Motility protein B of Escherichia coli O157:H7 is part of the flagellar stator, and the target here is its OmpA-like domain. The site runs along a hydrophobic helix face and the loop that follows it, with strand residues to one side and charged loops at the rim.

Target sequence: LRIQIIDSQNRPMFRTGSADVEPYMRDILRAIAPVLNGIPNRISLSGHTDDFPYASGEKGYSNWELSADRANASRRELMVGGLDSGKVLRVVGMAATMRLSDRGPDDAVNRRISLLVLNKQ

The starting antibody Fv: VH: QVQLVQSGAEVKKPGSSVKVSCKASGYTDTIGGVSWVRQAPGQGLEYLGYIIPILDFINYNDKFKGRVTITADKSTSTAYMELSSLRSEDTAVYYCARPSTKDGSTPFSVWGQGTMVTVSS VL: DVVMTQSPLSLPVTLGQPASISCRSSQSLVSEDGNTKLYWFQQRPGQSPRRLIYKVSNRDSGVPDRFSGSGSGTDFTLKISRVEAEDVGVYYCMQLWEVPLTFGQGTKLEIK

Here is the predicted structure of the unmutated complex.
Amino acid sequence: LRIQIIDSQNRPMFRTGSADVEPYMRDILRAIAPVLNGIPNRISLSGHTDDFPYASGEKGYSNWELSADRANASRRELMVGGLDSGKVLRVVGMAATMRLSDRGPDDAVNRRISLLVLNKQ
Amino acid sequence: QVQLVQSGAEVKKPGSSVKVSCKASGYTDTIGGVSWVRQAPGQGLEYLGYIIPILDFINYNDKFKGRVTITADKSTSTAYMELSSLRSEDTAVYYCARPSTKDGSTPFSVWGQGTMVTVSS
Amino acid sequence: DVVMTQSPLSLPVTLGQPASISCRSSQSLVSEDGNTKLYWFQQRPGQSPRRLIYKVSNRDSGVPDRFSGSGSGTDFTLKISRVEAEDVGVYYCMQLWEVPLTFGQGTKLEIK
């Protein structure tokens, strides 16, 4: 079962080229952490980028690394919010492979995380 | 201090539907998850399902999946449980429950007062 | 579904004496995060349930220290060291390991 954290105002969760979680999203992640503790499901965090090439190819840092870093930054904010240890099963970087189908490939909303609730239901 | 206030008692005929409300008093936070549990007269507690409104995530007990609908209105901090195709064995007190904001992530720490639903011909 | 089995279902106790309630799950309740997802509730006559113990042994705020929880894996116990008149009611264990969430049948504690 998949759940995606979507801001109702469609604001991007990250600036271009950054793994720094936007302040409004940091607040949301910290607030949902205790809610996630209250359900039996474990979670998978996936980070995403838009299709803009990451400028720093020389260091071996690509949209793959950026998306993984975004997922990890989000995990850290959840932990600050009090998420139980072990609640996160995995952290995945997806680069630009899973863009939102109703949006253009360069749309800022593709700079996001998605939360997969790992449930047999 | 968070309180959950439920709608009043209802008497229903078999085959009809009932919709029970659960309003959080003392805050407007729409993030917290809400669980629904029922208790037939003289019997134990039975889980119906839960909703996490900010995640748009709902889980139902498969026993009731075709008959129960759980929703929430974030603007009024109110959750709803609707049970359709009522039978006499659905006669029960219906409770909502959620984590306390004081206790953070711990489930079922705050309970509504219960709503008696009586199904009789 | 995880089946939760309580014993005894009826527990008459003399005031001031200890009481012990057993709860057994049909499978281990230990999650990958190391937490054991076992909870205890009290329901006094005519009232909504009240949570007493979360994650096996942690007392909620306002719960007297005469209540304690213990156990691991599949076998859990709620103990009341000195039963008081206000302890009358039905006690339930609950698992939060998987959906559907399930409760034990309840143990009715009475003063004899």
């Amino acid at each position: 079962l998949r759940i995606q954290i979507i801001d109702s105002q469609n604001r991007p969760m990250f600036r271009t080229g950054s793994a720094d979680v936007e302040p409004y999203m940091r607040d949301i992640l910290r607030a949902i952490a205790p809610v996630l503790n209250g359900i039996p499901n474990r979670i998978s965090l996936s980070g995403h980028t838009d299709d803009f090439p990451y400028a720093s190819g020389e260091k071996g840092y690509s949209n793959w690394e950026l998306s993984a870093d975004r997922a990890n930054a989000s995990r850290r904010e959840l932990m600050v919010g009090g998420l139980d240890s072990g609640k996160v099963l995995r952290v995945v970087g997806m680069a630009a492979t899973m863009r939102l189908s109703d949006r253009g490939p360069d749309d800022a909303v593709n700079r996001r995380i998605s939360l997969l609730v790992l449930n047999k239901q | 201090q968070v309180q959950l206030v439920q709608s009043g008692a209802e008497v229903k005929k078999p085959g009809s539907s009932v919709k029970v409300s659960c309003k959080a008093s003392g805050y407007t936070d729409t993030i917290g998850g809400v669980s629904w549990v029922r208790q037939a007269p003289g019997q134990g507690l039975e889980y119906l399902g839960y909703i996490i409104p900010i995640l748009d995530f709902i889980n139902y007990n498969d026993k009731f999946k075709g008959r129960v609908t759980i929703t929430a209105d974030k603007s009024t901090s109110t959750a709803y449980m609707e049970l359709s195709s009522l039978r006499s064995e659905d006669t029960a007190v219906y409770y909502c429950a959620r984590p306390s904001t004081k206790d953070g992530s711990t489930p079922f720490s705050v309970w509504g007062q219960g709503t008696m639903v009586t199904v009789s011909s | 579904d995880v089946v939760m089995t309580q014993s005894p279902l009826s527990l008459p106790v003399t005031l001031g004496q200890p009481a012990s309630i057993s709860c057994r799950s049909s499978q281990s309740l230990v999650s990958e995060d190391g937490n054991t997802k076992l909870y205890w509730f009290q329901q006094r006559p005519g009232q909504s349930p009240r949570r007493l113990i979360y994650k096996v042994s942690n007392r909620d705020s306002g719960v007297p220290d005469r209540f304690s929880g213990s156990g691991s894996g599949t076998d859990f116990t709620l103990k009341i060291s000195r039963v008081e008149a206000e302890d009358v009611g039905v006690y339930y264990c609950m698992q939060l390991w998987e959906v559907p969430l399930t409760f034990g049948q309840g143990t009715k504690l009475e003063i004899k």

Numbering is sequential along each chain. Binder residues carry a VH or VL label, and unlabelled residues belong to the target. All structures and outcomes here are predictions from a structural model, plausible but not verified by experiment.

At the start, VH Ile52, VH Ile54, VH Leu55 and VH Phe57 of CDR-H2 cover a hydrophobic patch formed by Leu1, Ile3, Ile32, Val35, Ile39 and Val117. VH Tyr50 rests on Ile39 and hydrogen-bonds to Asn41, while CDR-L3 surrounds Pro40. VL Lys37 and VL Lys55 form salt bridges with Asp84.

The first variant, VH L55D, N59L and P107Q, ranks far worse than the start. The model cannot place it reliably, so its new contacts are unknown. One likely cost is putting a carboxylate, which is expensive to bury, where VH Leu55 meets Ile3.

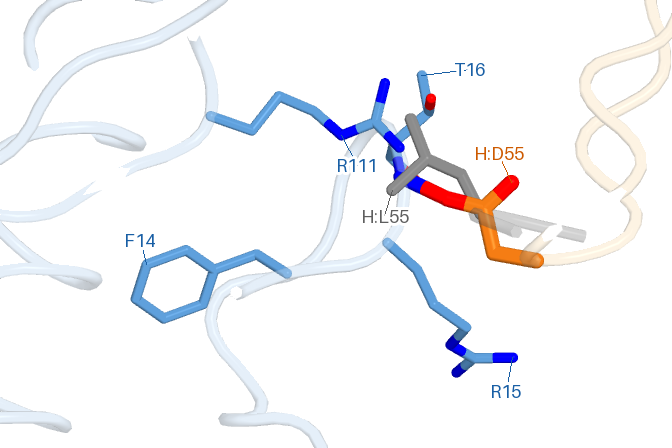
VH L55D near target Phe14, Arg15, Thr16 and Arg111, with the old binder laid onto the new pose, the old side chain gray, the new one orange and target residues blue. Here and below, any dashes link polar atoms that lie close in one sampled model; the discussion ignores those that don't recur across predictions.

VH G104L and P107S with VL L96F are predicted to boost binding. Where glycine only grazes Pro34, VH Leu104 lies against Pro34 and Val35. VH Ser107 replaces proline's packing on Gly38 with a hydrogen bond to its backbone, and VL Phe96 reaches Ile39 as well as Pro40. Each change suits its surroundings, though their contributions cannot be separated. This becomes the current lead.

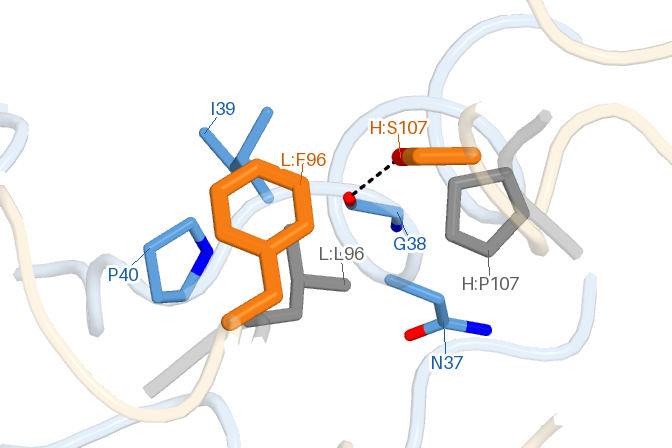
VL L96F and VH P107S with target Asn37, Gly38, Ile39 and Pro40.

On that background, VH F57L and S105G with VL W97I rank far worse. No dependable binding mode emerges. The swaps shrink side chains that face Leu1, Ile3 and Val117, touch Pro34, and skim Pro40 and Gln121, respectively, so the losses may add up.

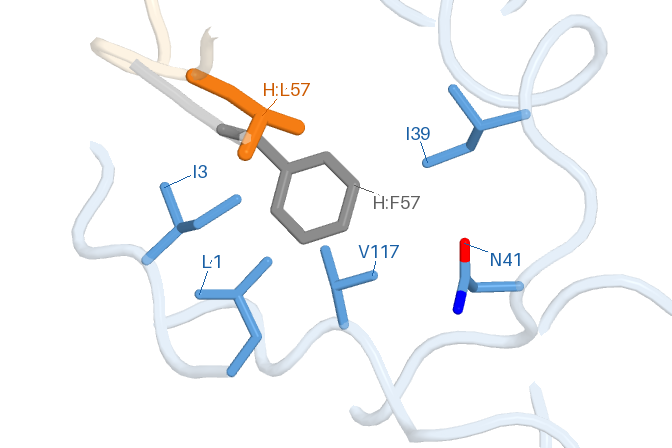
VH F57L with target Leu1, Ile3 and Val117.

A variant carrying VL K37Q, F96A and W97V is predicted to bind far worse. Its placement is uncertain, but alanine could hardly fill the space that VL Phe96 occupies against Ile39 and Pro40. Any relief from removing the charge of VL Lys37 near Lys87 appears insufficient.

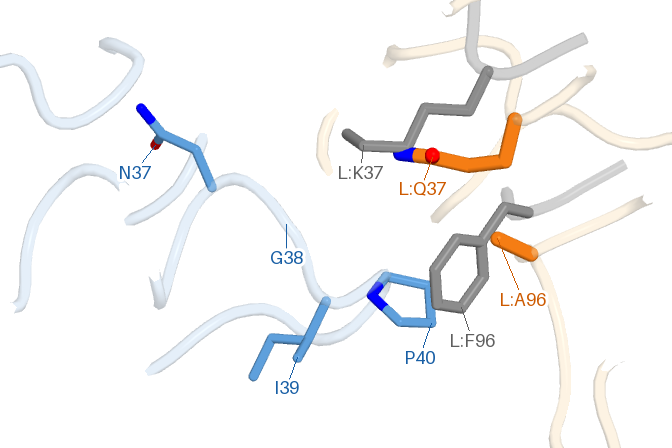
VL F96A and K37Q beside target Asn37 to Pro40.

Combining VH I31L and F57L with VL F96Y ranks far worse. These conservative swaps leave no trustworthy complex to inspect. The added hydroxyl may sit badly beside nonpolar Ile39 and Pro40.

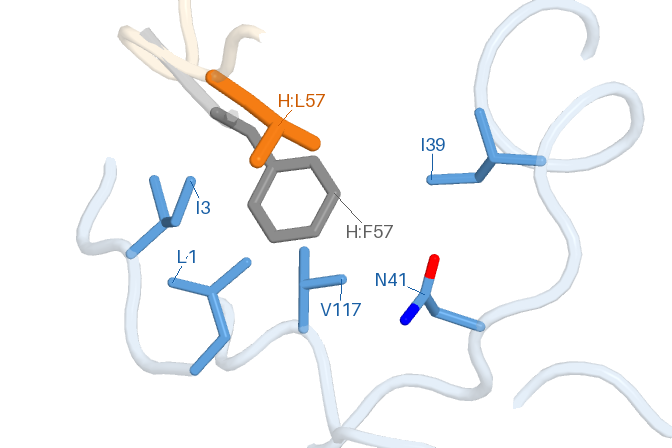
VH F57L near target Leu1, Ile3, Ile39 and Val117.

VH I31Y and S107L with VL W97L and E98F are predicted to diminish binding sharply. The Fv finds no convincing position. Leucine lacks the hydroxyl that VH Ser107 offers the Gly38 backbone, and tyrosine may be too bulky where VH Ile31 meets Val35.

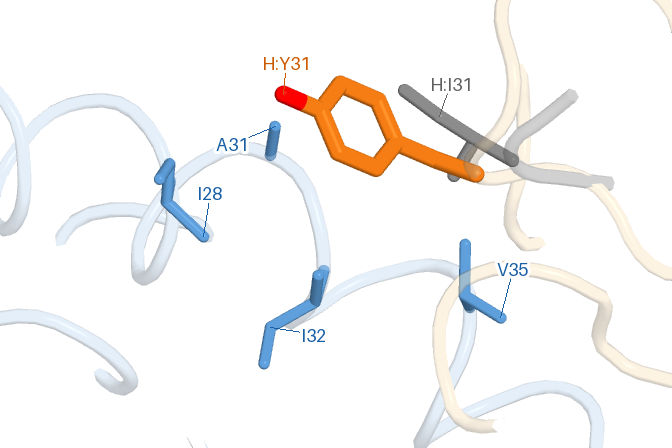
VH I31Y with target Ile28, Ala31, Ile32 and Val35.

With VH L104N and T106D plus VL F96L, the design ranks far worse. The geometry is unresolved, but a polar amide by Pro34 and Val35 and a smaller side chain by Ile39 would plausibly undo the current lead's added packing.

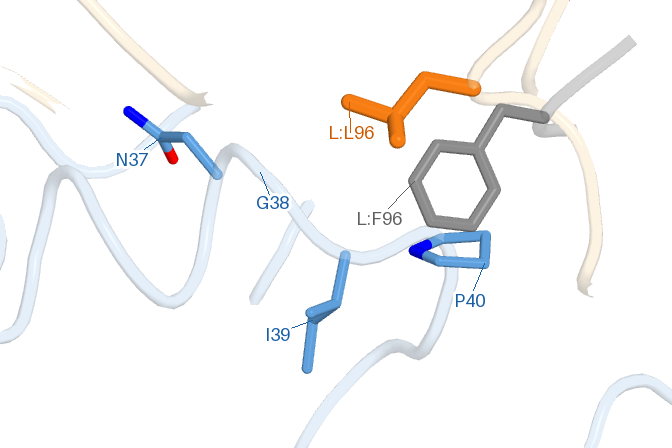
VL F96L beside target Asn37 to Pro40.

The combination of VH I31F, I52N, S105L and S107I is predicted to bind far worse. It does not dock reliably. The chemistry looks mismatched: VH Ile52 turns polar over Val35 and Ile39, while VH Ser107 turns nonpolar at the Gly38 backbone.

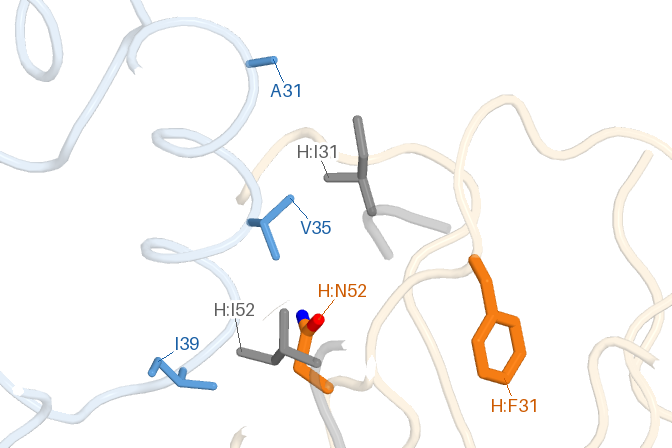
VH I52N and I31F with target Ala31, Val35 and Ile39.

VH I31L and S105G with VL K37Q and W97I rank worse. The pose shifts, moving VH residue 31 from Val35 to Ala31, and VH Gly105 trades serine's packing for backbone hydrogen bonds with Pro34 and Gly38. The new VL side chains hardly engage. Meanwhile VH Tyr50 loses Ile39 and Asn41, and VH Ile52 loses Ile39, which probably outweighs new CDR-H2 contacts with Gln4, Ile6 and Ile28.

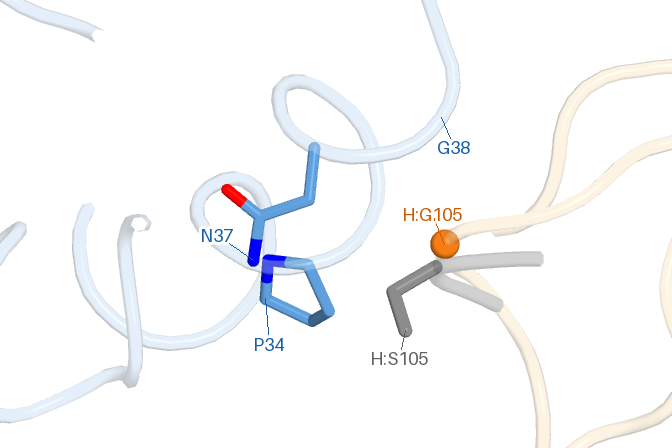
VH S105G with target Pro34, Asn37 and Gly38.

Introducing VH Y50V with VL N35Y and F96Y is predicted to diminish binding greatly. There is no credible pose to interpret, but valine has neither the reach of VH Tyr50 toward Ile39 nor a hydroxyl for Asn41.

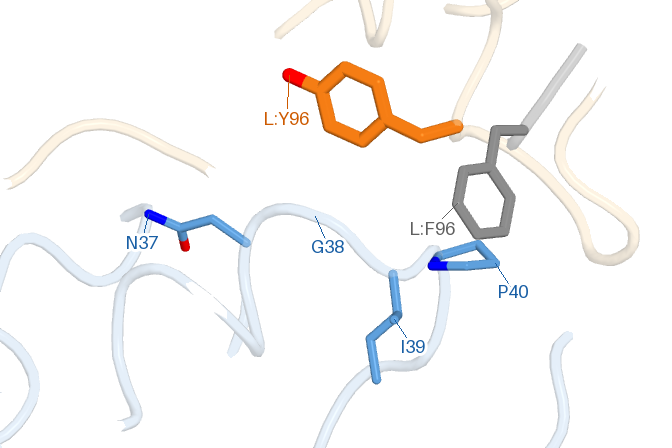
VL F96Y beside target Asn37 to Pro40.

VH F57L with VL S31E and F96L is predicted to bind worse. In a shifted pose, the previously unengaged VL residue 31 forms a salt bridge with Lys120. However, VH Leu57 leaves Leu1 and Ile3 for Arg2, VL Leu96 leaves Pro40 for Gly38, and VH Leu104 loses Val35. A rim charge pair seems a poor exchange for that packing.

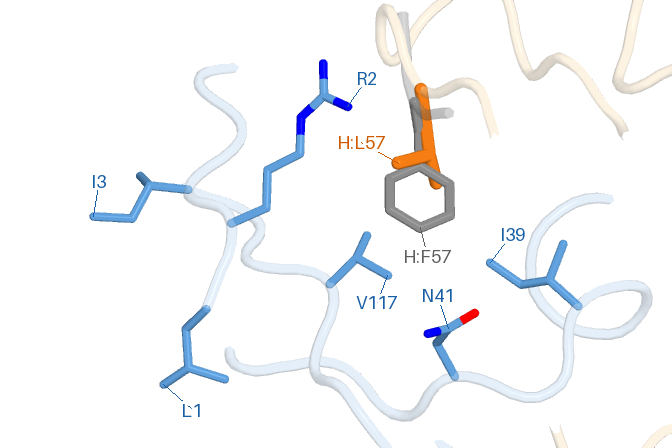
VH F57L with target Leu1, Arg2, Ile3 and Val117.

VH F57L and S107P with VL W97Y rank about level with the current lead, which stays. VH Leu57 keeps Leu1, Ile3 and Val117, so that patch apparently needs no aromatic ring. Proline gives up the Gly38 hydrogen bond, perhaps offset by VL Tyr97, which turns a glancing contact with Gln121 into packing and a backbone hydrogen bond.

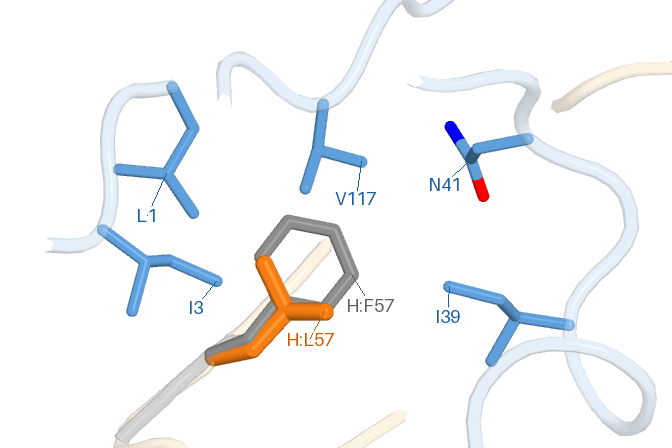
VH F57L alongside target Leu1, Ile3 and Val117.

Pairing VH F57L and L104N with VL F96L ranks worse. VH Leu57 loses Leu1, VH Asn104 gives up Val35 and only brushes Pro34, and VL Leu96 meets Gly38 instead of Ile39 and Pro40. VH Tyr50 also loses its bond to Asn41. Thinner hydrophobic coverage is the likely explanation.

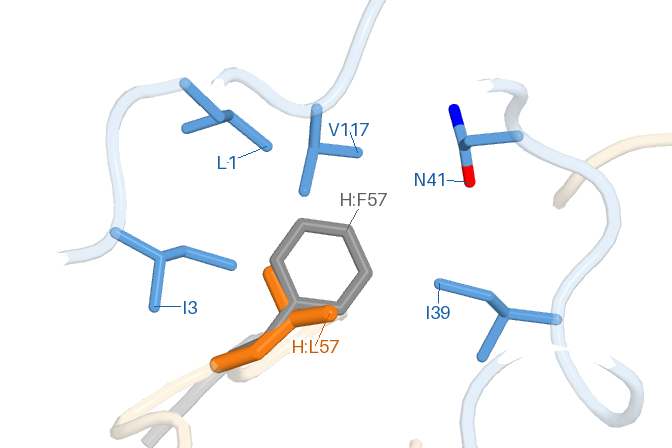
VH F57L with target Leu1, Ile3, Asn41 and Val117.

VH V34I and F57L with VL W97V are predicted to bind far worse. The complex is too uncertain to read, and the old contacts explain little: VH Val34 has no consistent partner on the target, and VL Trp97 only skims it.

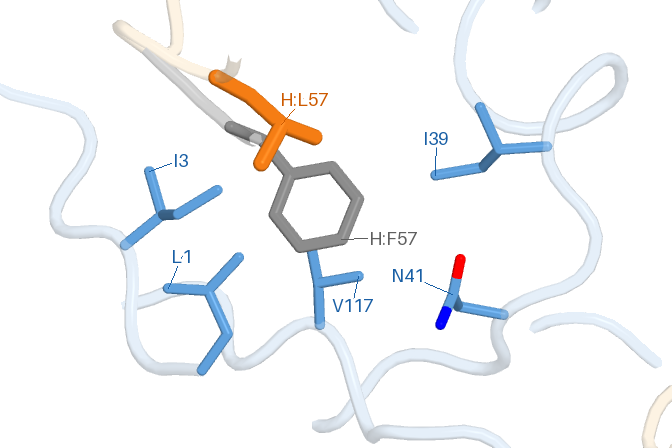
VH F57L near target Leu1, Ile3 and Val117.

A variant with VH I31V, Y50N and F57I ranks worse. VH Asn50 keeps neither of tyrosine's partners, Ile39 and Asn41, while VH Val31 scarcely reaches Val35 and VH Ile57 exchanges Leu1 and Ile3 for Arg2. The pose shifts and VH Ile52 comes off Val35 and Ile39, suggesting that the smaller side chains hold CDR-H2 in place less well.

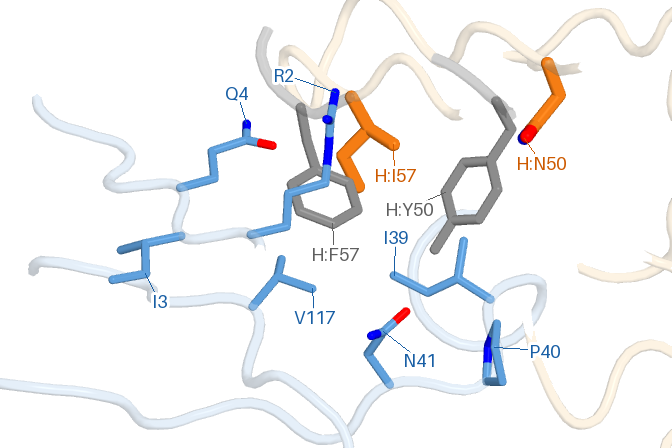
VH F57I and Y50N with target Arg2, Ile3, Ile39, Asn41 and Val117.

VH I31L and F57L with VL E32S and D60A are predicted to bind better, and become the current lead. VH Leu57 retains phenylalanine's partners, VH Leu31 loosens on Val35, VL Ser32 gives up a salt bridge to Arg42, and VL residue 60 stays out of contact. The gains lie elsewhere: VL Asp33 settles against Ser85 and hydrogen-bonds to the Gly86 backbone, and VL Val99 meets Asn119. Removing negative charge may ease the approach of CDR-L1 to the Asp84 loop, though no swap is tested alone.

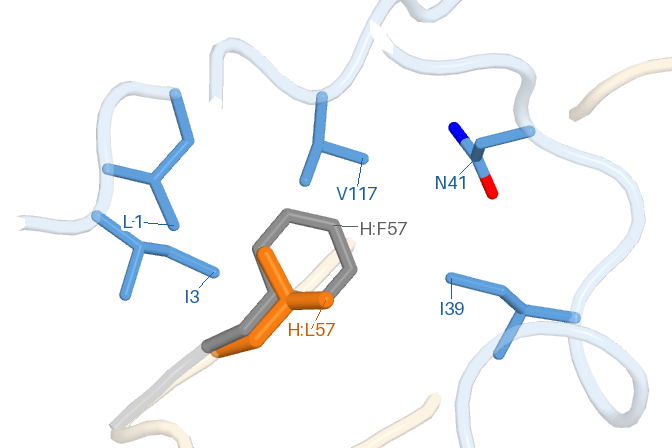
VH F57L with target Leu1, Ile3, Ile39 and Val117.

Adding VH I54M with VL K55Y and V99H ranks slightly better, and these swaps are carried forward. The longer, flexible methionine rests on Ile32, which isoleucine only grazes in the preceding lead. VL His99 keeps valine's contacts with Asn119 and Lys120 and adds main-chain hydrogen bonds to Pro40 and Asn119, which may reflect loop positioning more than imidazole chemistry. VL Tyr55, like the lysine, makes only light contact with Asp84.

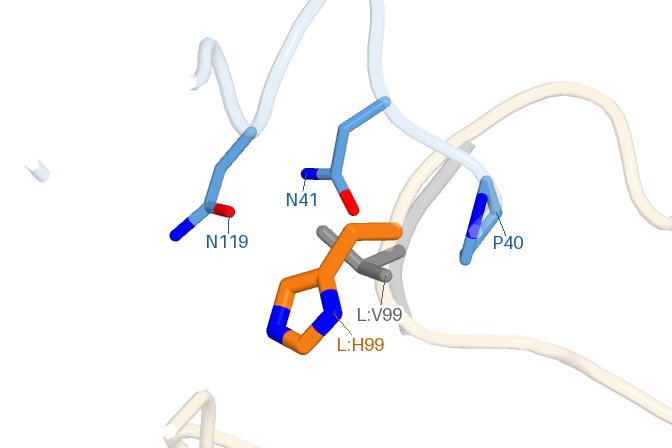
VL V99H with target Pro40, Asn41 and Asn119.

VH Y50I with VL W97T and E98N is predicted to diminish binding severely. No reliable arrangement is found, but all three positions are engaged in the current lead. VH Tyr50 holds Ile39, Pro40 and Asn41, VL Trp97 lies against Gln121, and VL Glu98 forms a salt bridge with Lys120 that neutral asparagine cannot reproduce.

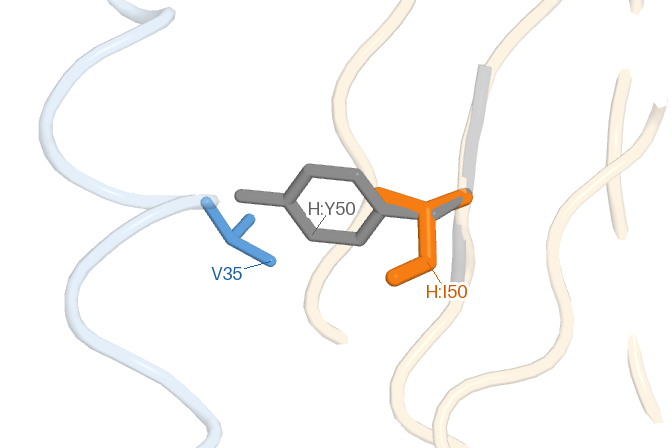
VH Y50I with target Val35, the old binder laid onto the new pose.

VH S105G with VL K37Q and H99V ranks far worse. Glycine loses serine's packing on Asn37, glutamine drops the salt bridge that VL Lys37 makes with Asp84 in the current lead, and valine lacks the main-chain bonds to Pro40 and Asn119. CDR-H2 also loses contacts with Leu1 and Ile3, so the cost appears spread across the interface.

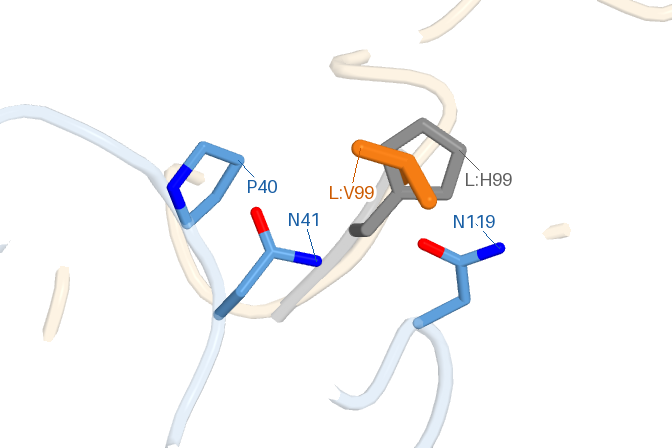
VL H99V with target Pro40, Asn41 and Asn119.

The best design overall carries VH I31L, I54M, F57L, G104L and P107S with VL E32S, K55Y, D60A, L96F and V99H. It ranks far better than the start, with moderate confidence in its predicted interface.

Final sequence: VH: QVQLVQSGAEVKKPGSSVKVSCKASGYTDTLGGVSWVRQAPGQGLEYLGYIIPMLDLINYNDKFKGRVTITADKSTSTAYMELSSLRSEDTAVYYCARPSTKDLSTSFSVWGQGTMVTVSS VL: DVVMTQSPLSLPVTLGQPASISCRSSQSLVSSDGNTKLYWFQQRPGQSPRRLIYYVSNRASGVPDRFSGSGSGTDFTLKISRVEAEDVGVYYCMQFWEHPLTFGQGTKLEIK

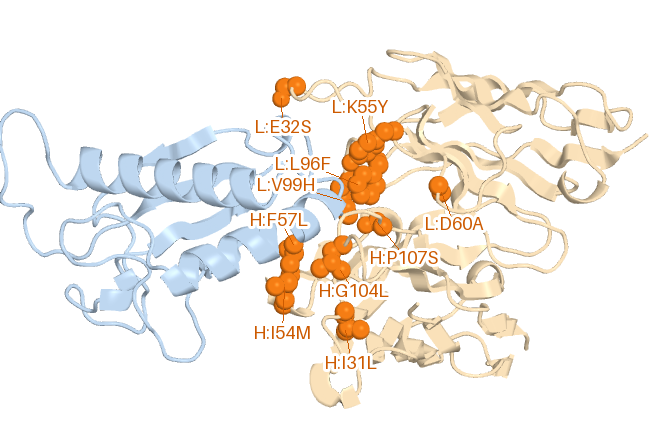
The whole final complex, with the target pale blue, the binder pale orange and side chains that differ from the start as orange spheres.

Because the swaps come in groups, the preferences of single positions are inferences. The predictions favor a binder centred on the stretch from Gly38 to Asn41, with tyrosine at VH 50 and phenylalanine at VL 96; every variant that replaces either ranks worse. Around these, they favor hydrophobic side chains at VH 52, 54, 55, 57 and 104 to cover the helix face and strands, with leucine sufficient at VH 57. Serines suit VH 105 and 107, beside Asn37 and Gly38. At the rim, the favored arrangement has VL Lys37 facing Asp84, VL Glu98 facing Lys120, an aromatic at VL 97 against Gln121, and backbone hydrogen bonds from VL 99.

The predictions argue against polar or charged swaps over the hydrophobic patch, bulky aliphatics at VH 107, glycine at VH 105, glutamine at VL 37 and loss of the ring at VL 97. They also disfavor new peripheral contacts that come at the price of packing on Val35, Ile39 and Pro40.